User: The target is nitrogen regulatory protein P-II: MKKIEAIIKPFKLDEVKQALLAFDVMGLTVTEAKGFGPKNARTEFYRGVGYDLDFIPAVKIEVTLDDGASGAVVEAIRQAATTGGAGDGKIFVSSVEKVVRIRTGETGRDAI

The starting binder is a nanobody, numbered sequentially along its chain: EVQLVESGGGLVQAGGSLRLSCVASGIILRGRSLAWYRQPPGNERDWVATIKNEIRKYADSVKGRFTVSRDNAKNTLYLQMNSLEPEDTATYYCWDFRAKIWGQGTLVTVSS

Modelled complex:
């Protein structure tokens, strides 16, 4: 099993959701986040306003799925989320050792 | 039992075209999320295209050259491949995201 965590621009959330409809995604979790990085261009007008605006809004999407589907979903998320500009985000893929459904105690494929 | 059978592969010169077919038995393809993958020699399987209902998604490497489609009356998935390049050489597989099954594959060889 793979877990996909995608950090994307907030206004891209709906487009990513629509792209994922093509892949029968089992479930989607969204977390509000703020990102920091050297590509924050607002430092240039600190004398006007803009000071200490180096965190920018982001959203984290989490999806768990079978190994066979992960590559397709990663590429589909990237295509939907990209603007070509700074701050487009990153996609992390990790292996999941164990999944447990809280309601039933089911594990593995049956938990997702 | 559920089977997916790919056909239509062969040897073609660069710039040429091929149409691949994937005939399903034991399931009805209408409404399902279906994909084409390809495995270049000595490499892992790469996602090519996905179709669900009217939604079609493509890998960047094939966008504009390949078209995925489905004929519900024939229970068949298609991949139209145009402007073929040597890098498109691979064994092509169809995939059903719900049943999680592969076909046997069909080999496409693109010569320069």
């Amino acid at each position: 099993m793979k877990k996909i965590e995608a950090i994307i621009k907030p206004f891209k959330l709906d487009e990513v959701k629509q792209a994922l409809l093509a892949f029968d995604v089992m479930g989607l979790t969204v977390t509000e986040a703020k990102g920091f990085g050297p590509k924050n261009a607002r430092t240039e007008f600190y004398r006007g306003v803009g000071y200490d605006l180096d965190f920018i809004p982001a959203v984290k999407i989490e999806v768990t799925l079978d190994d066979g589907a992960s590559g397709a979903v990663v590429e589909a998320i990237r295509q939907a989320a990209t603007t070509g500009g700074a701050g487009d985000g990153k996609i992390f893929v990790s292996s999941v050792e164990k999944v447990v459904r809280i309601r039933t105690g089911e594990t593995g494929r049956d938990a997702i | 039992e559920v089977q997916l059978v790919e056909s239509g592969g062969g040897l073609v010169q660069a710039g040429g075209s091929l149409r691949l077919s994937c005939v399903a038995s034991g399931i009805i393809l209408r409404g399902r999320s279906l994909a084409w993958y390809r495995q270049p020699p000595g490499n892992e399987r790469d996602w090519v295209a996905t179709i669900k209902n009217e939604i079609r998604k493509y890998a960047d490497s094939v966008k504009g050259r390949f078209t995925v489609s489905r004929d519900n009356a024939k229970n068949t998935l298609y991949l139209q491949m145009n402007s073929l390049e040597p890098e498109d050489t691979a064994t092509y597989y169809c995939w059903d995201f719900r049943a999680k099954i592969w076909g046997q594959g069909t080999l496409v060889t693109v010569s320069s």

Where does it sit?

Advisor: It covers a helical patch of the target that includes A19, A22, F23, A72, E75 and Q79, with the loop residues D24 and D66 nearby. Its CDR loops and framework both contribute, with framework W47 resting against target F23, A72 and E75. All structures and outcomes here come from computer predictions rather than experiments. Each design is compared with the template, meaning the best design so far.

User: Binder K52, in CDR2, lies against target A22 and forms a salt bridge with D24. Does K52R leave binding unchanged?

Advisor: No, predicted binding goes up, and this becomes the template. R52 keeps both contacts. Binder S33 gains a hydrogen bond to the target's D24 backbone, while binder Y37 loses one to G68. Arginine's broader charged group may suit the acidic D24 better.

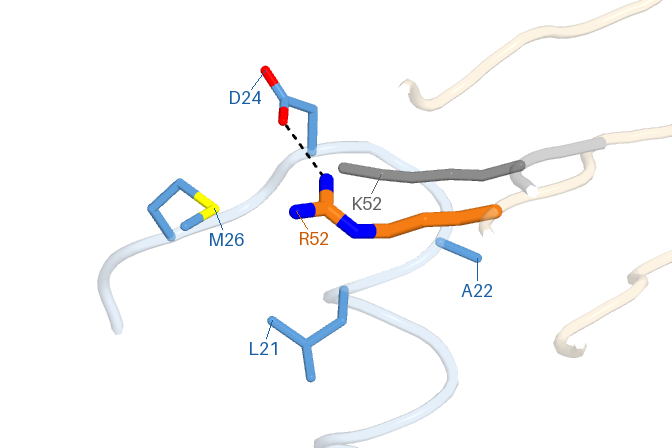
K52R beside target L21, A22, D24 and M26, with the old side chain gray, the new one orange and the target's residues blue. Each close-up shows one of several predicted models, with close polar atoms joined by dashes; the text follows the consensus of the predictions, so the two can differ.

User: Binder I51, also in CDR2, only grazes target A22. What happens with I51P?

Advisor: Predicted binding decreases sharply, and no reliable pose emerges. So slight a contact hardly explains that. Proline lacks a backbone NH and may distort the strand carrying the neighboring contact residues.

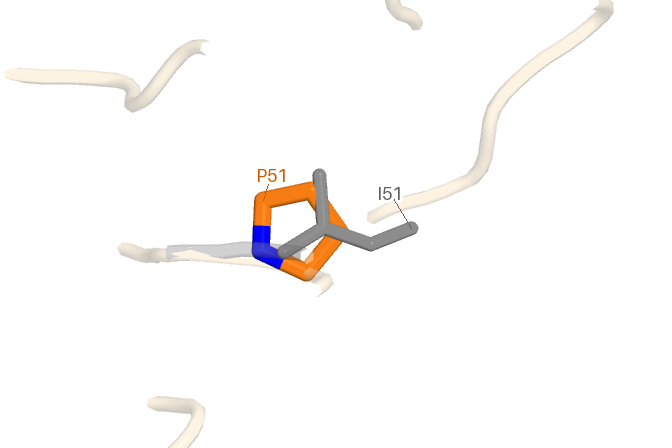
I51P overlaid on the template's pose, with no target residue near enough to draw.

User: CDR2's K57 rests on target A19 and F23. Suppose someone swaps in K57L. Is that an upgrade?

Advisor: Yes, a predicted upgrade, and it is carried forward. L57 touches A22 as well as A19 and F23. This patch is nonpolar, so a branched hydrocarbon probably fits it better than a charged lysine.

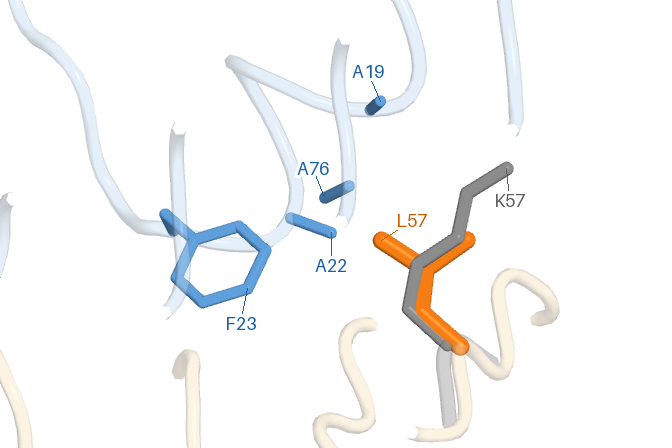
K57L with target A19, A22, F23 and A76.

User: Binder T50, in CDR2, sits against target A22 and F23. Does T50M disrupt association?

Advisor: Yes, predicted association is badly disrupted, leaving no dependable pose. Methionine is hydrophobic but much longer than threonine, and there may be no room for it.

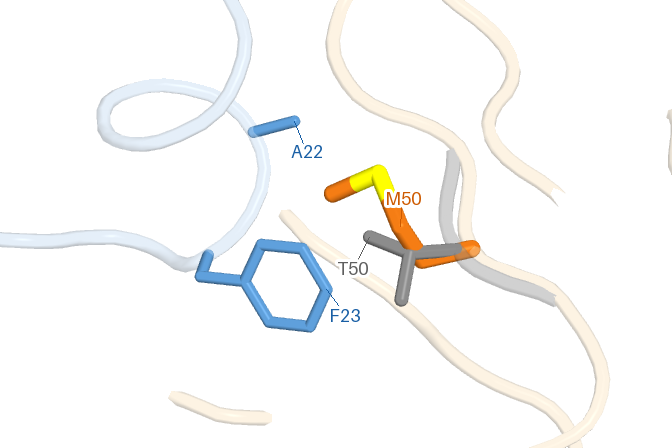
T50M superimposed on the template's pose, with target A22 and F23.

User: S33, in CDR1, hydrogen-bonds to the target's A22 backbone and touches D24, which CDR3's R98 just brushes. Judge S33N/R98S: does binding drop?

Advisor: Yes, predicted binding drops steeply, and the binder's placement becomes uncertain. Asparagine may crowd the target backbone, or the loss of positive charge near D24 may matter. The two mutations cannot be separated here.

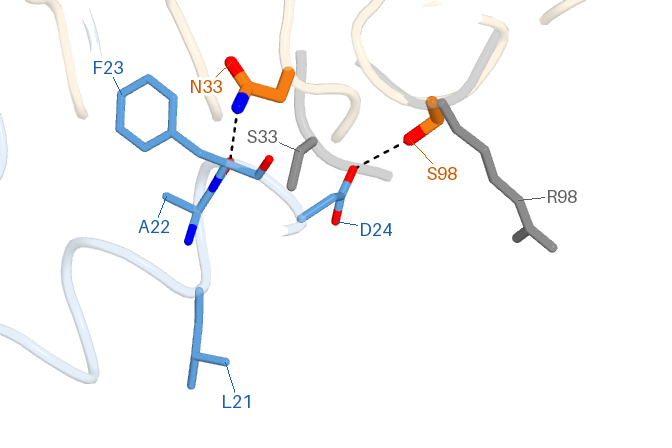
S33N/R98S with target L21, A22, F23 and D24.

User: Binder L57 covers target A19, A22 and F23. Is L57R an upgrade over the template?

Advisor: No, it is a predicted downgrade. R57 keeps A19 and F23 and hydrogen-bonds to Q79 and the A76 backbone, but loses A22. The new bonds apparently do not make up for putting a charge back on this nonpolar patch.

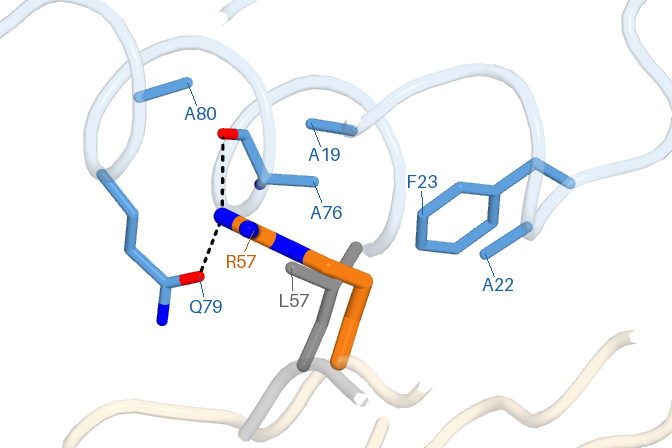
L57R among target A19, A22, F23, A76, Q79 and A80.

User: CDR3's K100 forms a salt bridge with target D66. Does K100I leave binding unchanged?

Advisor: No, predicted binding goes down. I100 touches D66 and R109 but cannot pair with a charge. Other contacts shift too, with binder W47 losing target F23. The missing salt bridge is the likeliest cause.

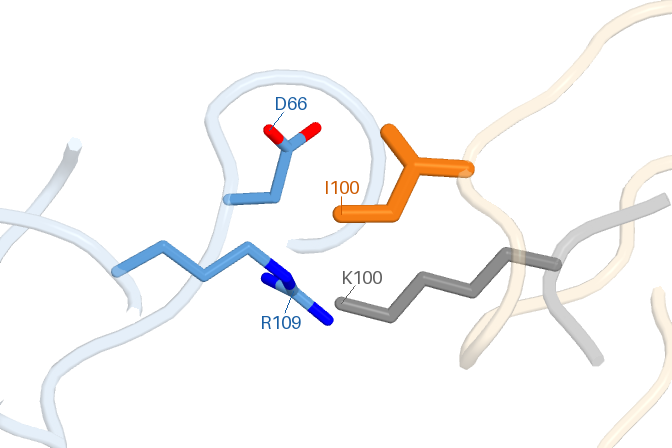
K100I next to target D66 and R109.

User: Binder F97, in CDR3, leans on target F23. What does F97I do to binding?

Advisor: Predicted binding increases, and this design becomes the template. I97 still meets F23, while binder S33 stops touching D24. The contacts do not explain the gain, though a smaller hydrophobic side chain may settle more easily against the target's ring.

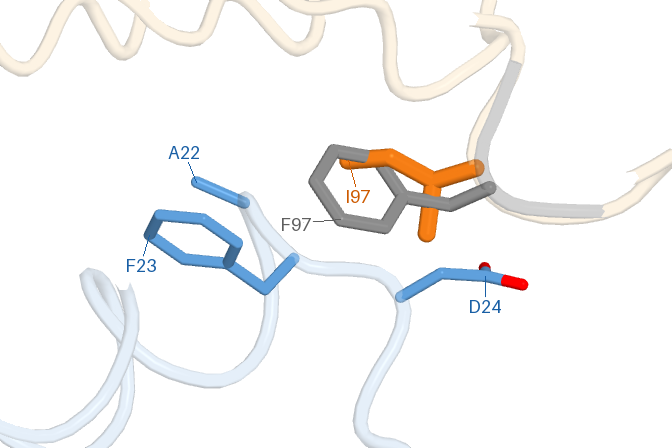
F97I with target A22, F23 and D24.

User: Binder S33 bonds to the target's A22 backbone, and I97 touches F23. Would S33V/I97Y be an upgrade?

Advisor: No, a large predicted downgrade, with no trustworthy pose. Valine removes a hydroxyl that probably makes the backbone bond, and tyrosine restores aromatic bulk beside F23. Either or both could be responsible.

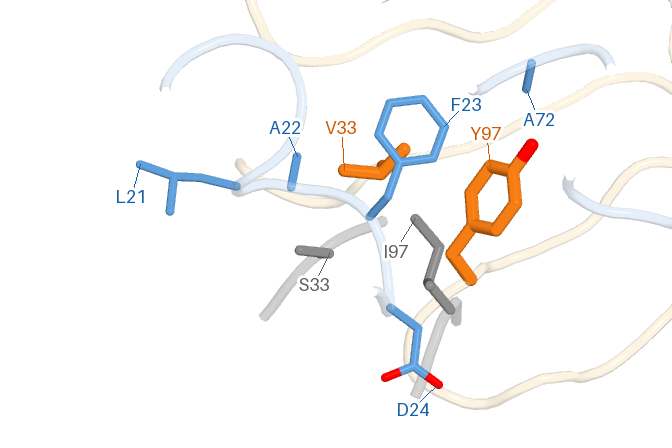
S33V/I97Y with target L21, A22, F23, D24 and A72.

User: Back at binder T50, against target A22 and F23, does T50Q disrupt association?

Advisor: Yes, predicted association weakens. Q50 keeps both contacts, but binder I55 shifts from target Q18 to L21, and binder D60 loses its backbone hydrogen bond to E75. As with methionine, extra length may be the problem, here nudging the binder out of position.

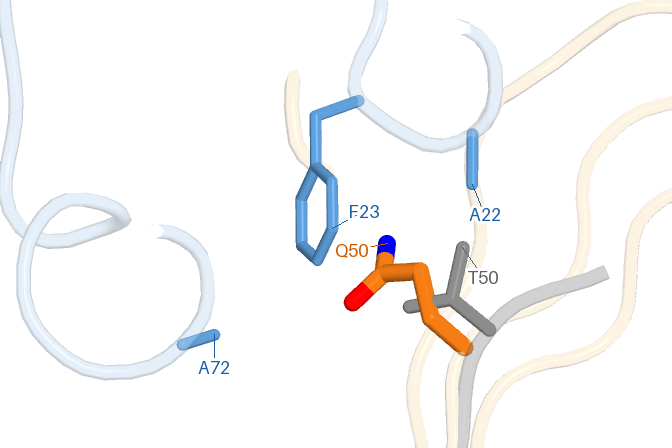
T50Q near target A22, F23 and A72.

User: Binder L57 spans target A19, A22 and F23. Does binding drop with L57M?

Advisor: Yes, it is predicted to drop. M57 keeps A19 and reaches A76, but gives up A22 and F23. Hydrophobicity alone seems insufficient, and leucine's branched shape probably fills this spot better.

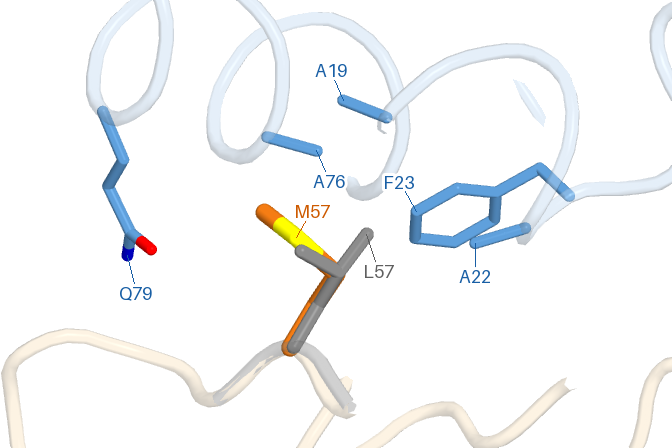
L57M with target A19, A22, F23, A76 and Q79.

User: In the template, binder R52 hydrogen-bonds to the target's L21 backbone, touches A22 and pairs with D24. Is R52M an upgrade?

Advisor: No, it is a severe predicted downgrade, and the binder has no convincing placement. Methionine offers neither the charge nor the hydrogen-bond donors. Since lysine also supports a pose, positive charge facing D24 looks important.

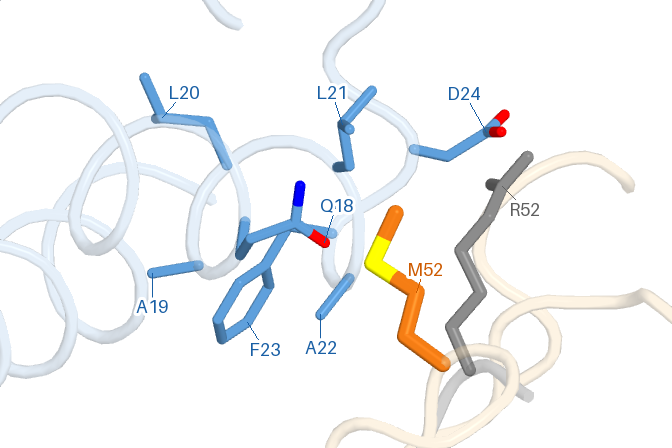
R52M overlaid on the template's pose, with target residues Q18 through D24.

User: Binder T50 and L57 both touch target A22 and F23, and L57 also meets A19. Does T50A/L57I leave binding unchanged?

Advisor: No, predicted binding goes down. I57 keeps leucine's partners, but A50 loses A22, and binder R52 loses its bond to the L21 backbone. Alanine may underfill the space, although isoleucine's different branching could also contribute.

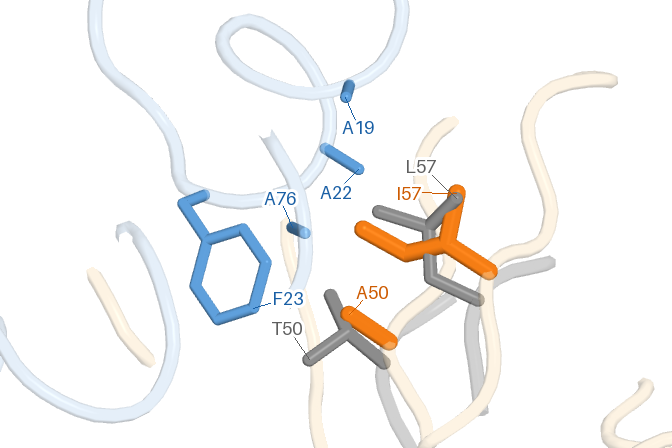
T50A/L57I with target A19, A22, F23 and A76.

User: Binder K100 pairs with target D66 but also lies near the positive R109. What happens with K100T?

Advisor: Predicted binding decreases greatly. T100 scarcely reaches D66, and binder I55 loses target Q18. Relieving the repulsion from R109 apparently cannot offset the lost salt bridge. Threonine also lacks the contact isoleucine makes with R109, which may explain the larger fall.

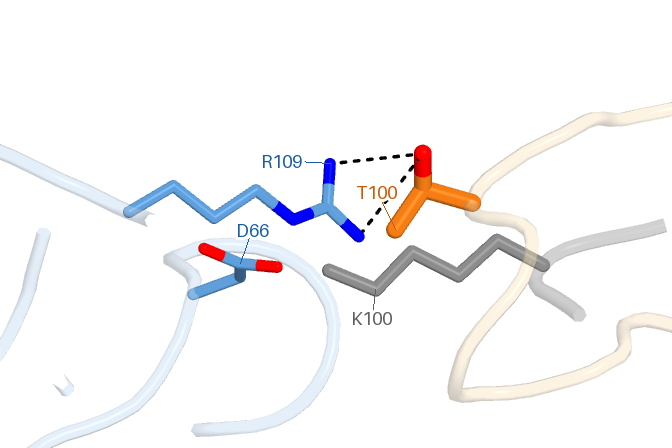
K100T beside target D66 and R109.

User: Suppose S33G replaces the binder serine that bonds to the target's A22 backbone. Is that an upgrade?

Advisor: No, a predicted downgrade. G33 loses the bond and only skims A22, and binder L57 loses A22 too. This single mutation suggests that the serine hydroxyl helps hold the binder against the end of the helix.

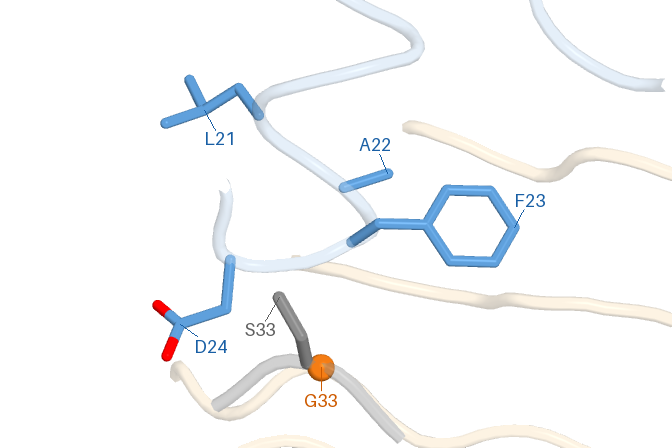
S33G with target L21, A22, F23 and D24.

User: In CDR2, N53 has no consistent target contact, and Y58 hydrogen-bonds through its backbone to target Q79. Does N53D/Y58I disrupt association?

Advisor: No, predicted association is promoted, and this is the new template. D53 still has no regular partner, and I58 keeps the backbone bond. Binder S33, R52 and I55 all gain contacts with target L21, while binder K63 loses a hydrogen bond to Q79. The benefit may come indirectly from how CDR2 sits, and neither mutation can be credited alone.

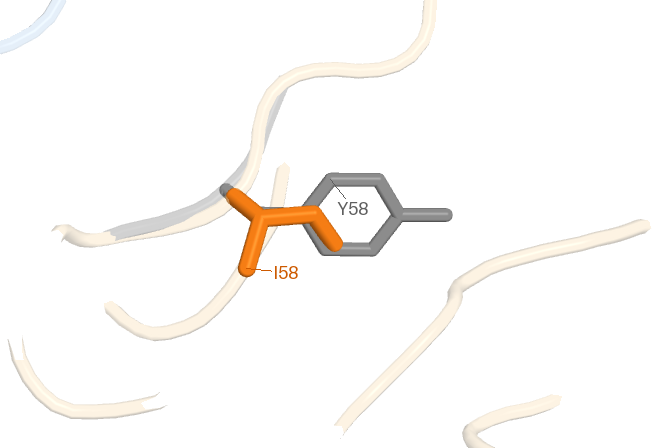
Y58I, with no target residue close enough to be shown.

User: Binder S33 now bonds to the backbone of target L21 and A22, while T50 rests on A22 and F23. Judge S33W/T50F: does binding drop?

Advisor: Yes, predicted binding drops heavily, and no credible pose remains. Two large rings replace small side chains close to the target's helix, so crowding is likely, though their separate effects are unknown.

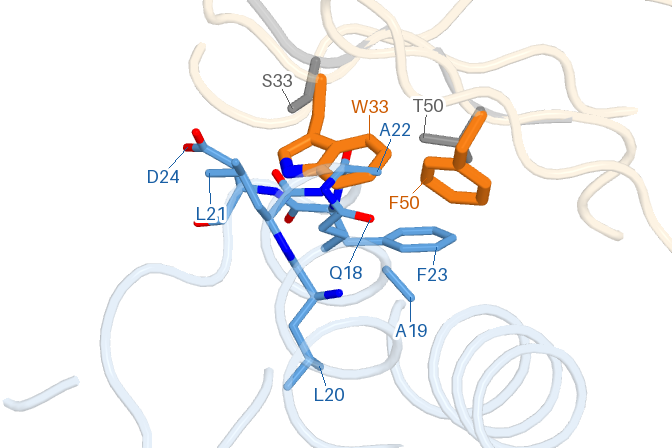
S33W/T50F superimposed on the template's pose, with target residues Q18 through D24.

User: Which design is best overall?

Advisor: The one carrying K52R/N53D/K57L/Y58I/F97I. It is predicted to bind far better than the starting nanobody, with a confidently modelled interface.

Its sequence is: EVQLVESGGGLVQAGGSLRLSCVASGIILRGRSLAWYRQPPGNERDWVATIRDEIRLIADSVKGRFTVSRDNAKNTLYLQMNSLEPEDTATYYCWDIRAKIWGQGTLVTVSS

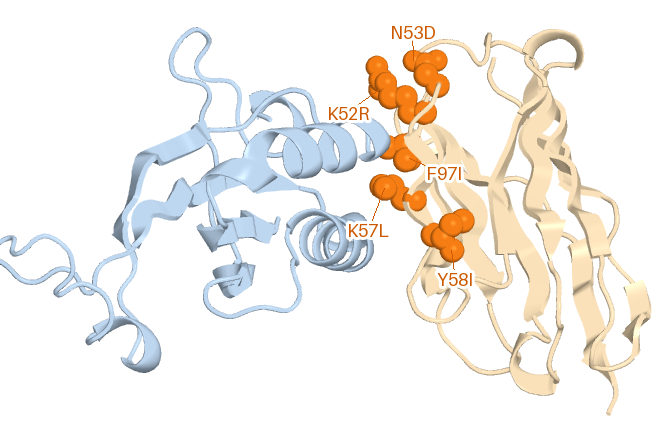
The whole final complex, with the target pale blue, the binder pale orange and the side chains that differ from the start as orange spheres.

User: What does this target want from a binder?

Advisor: The predictions favor a close nonpolar fit around target A19, A22 and F23. On the binder, that means leucine at 57, isoleucine over phenylalanine at 97 and a compact threonine at 50, with W47 and I55 alongside. A small serine at 33 bonds to the target's L21 and A22 backbone.

Around that core, they favor positive charges facing the target's aspartates: binder R52 at D24, joined by R98 in the final model, and binder K100 at D66. Binder D60 pairs with target R78, and the backbone at binder 58 bonds to Q79, though the value of those contacts is not tested directly.

The predictions argue against longer side chains at binder 50, charged residues or methionine at 57, proline at 51, glycine at 33, and removing the positive charge at 52 or 100. Larger residues at 33 also look risky, but they appear only alongside other mutations.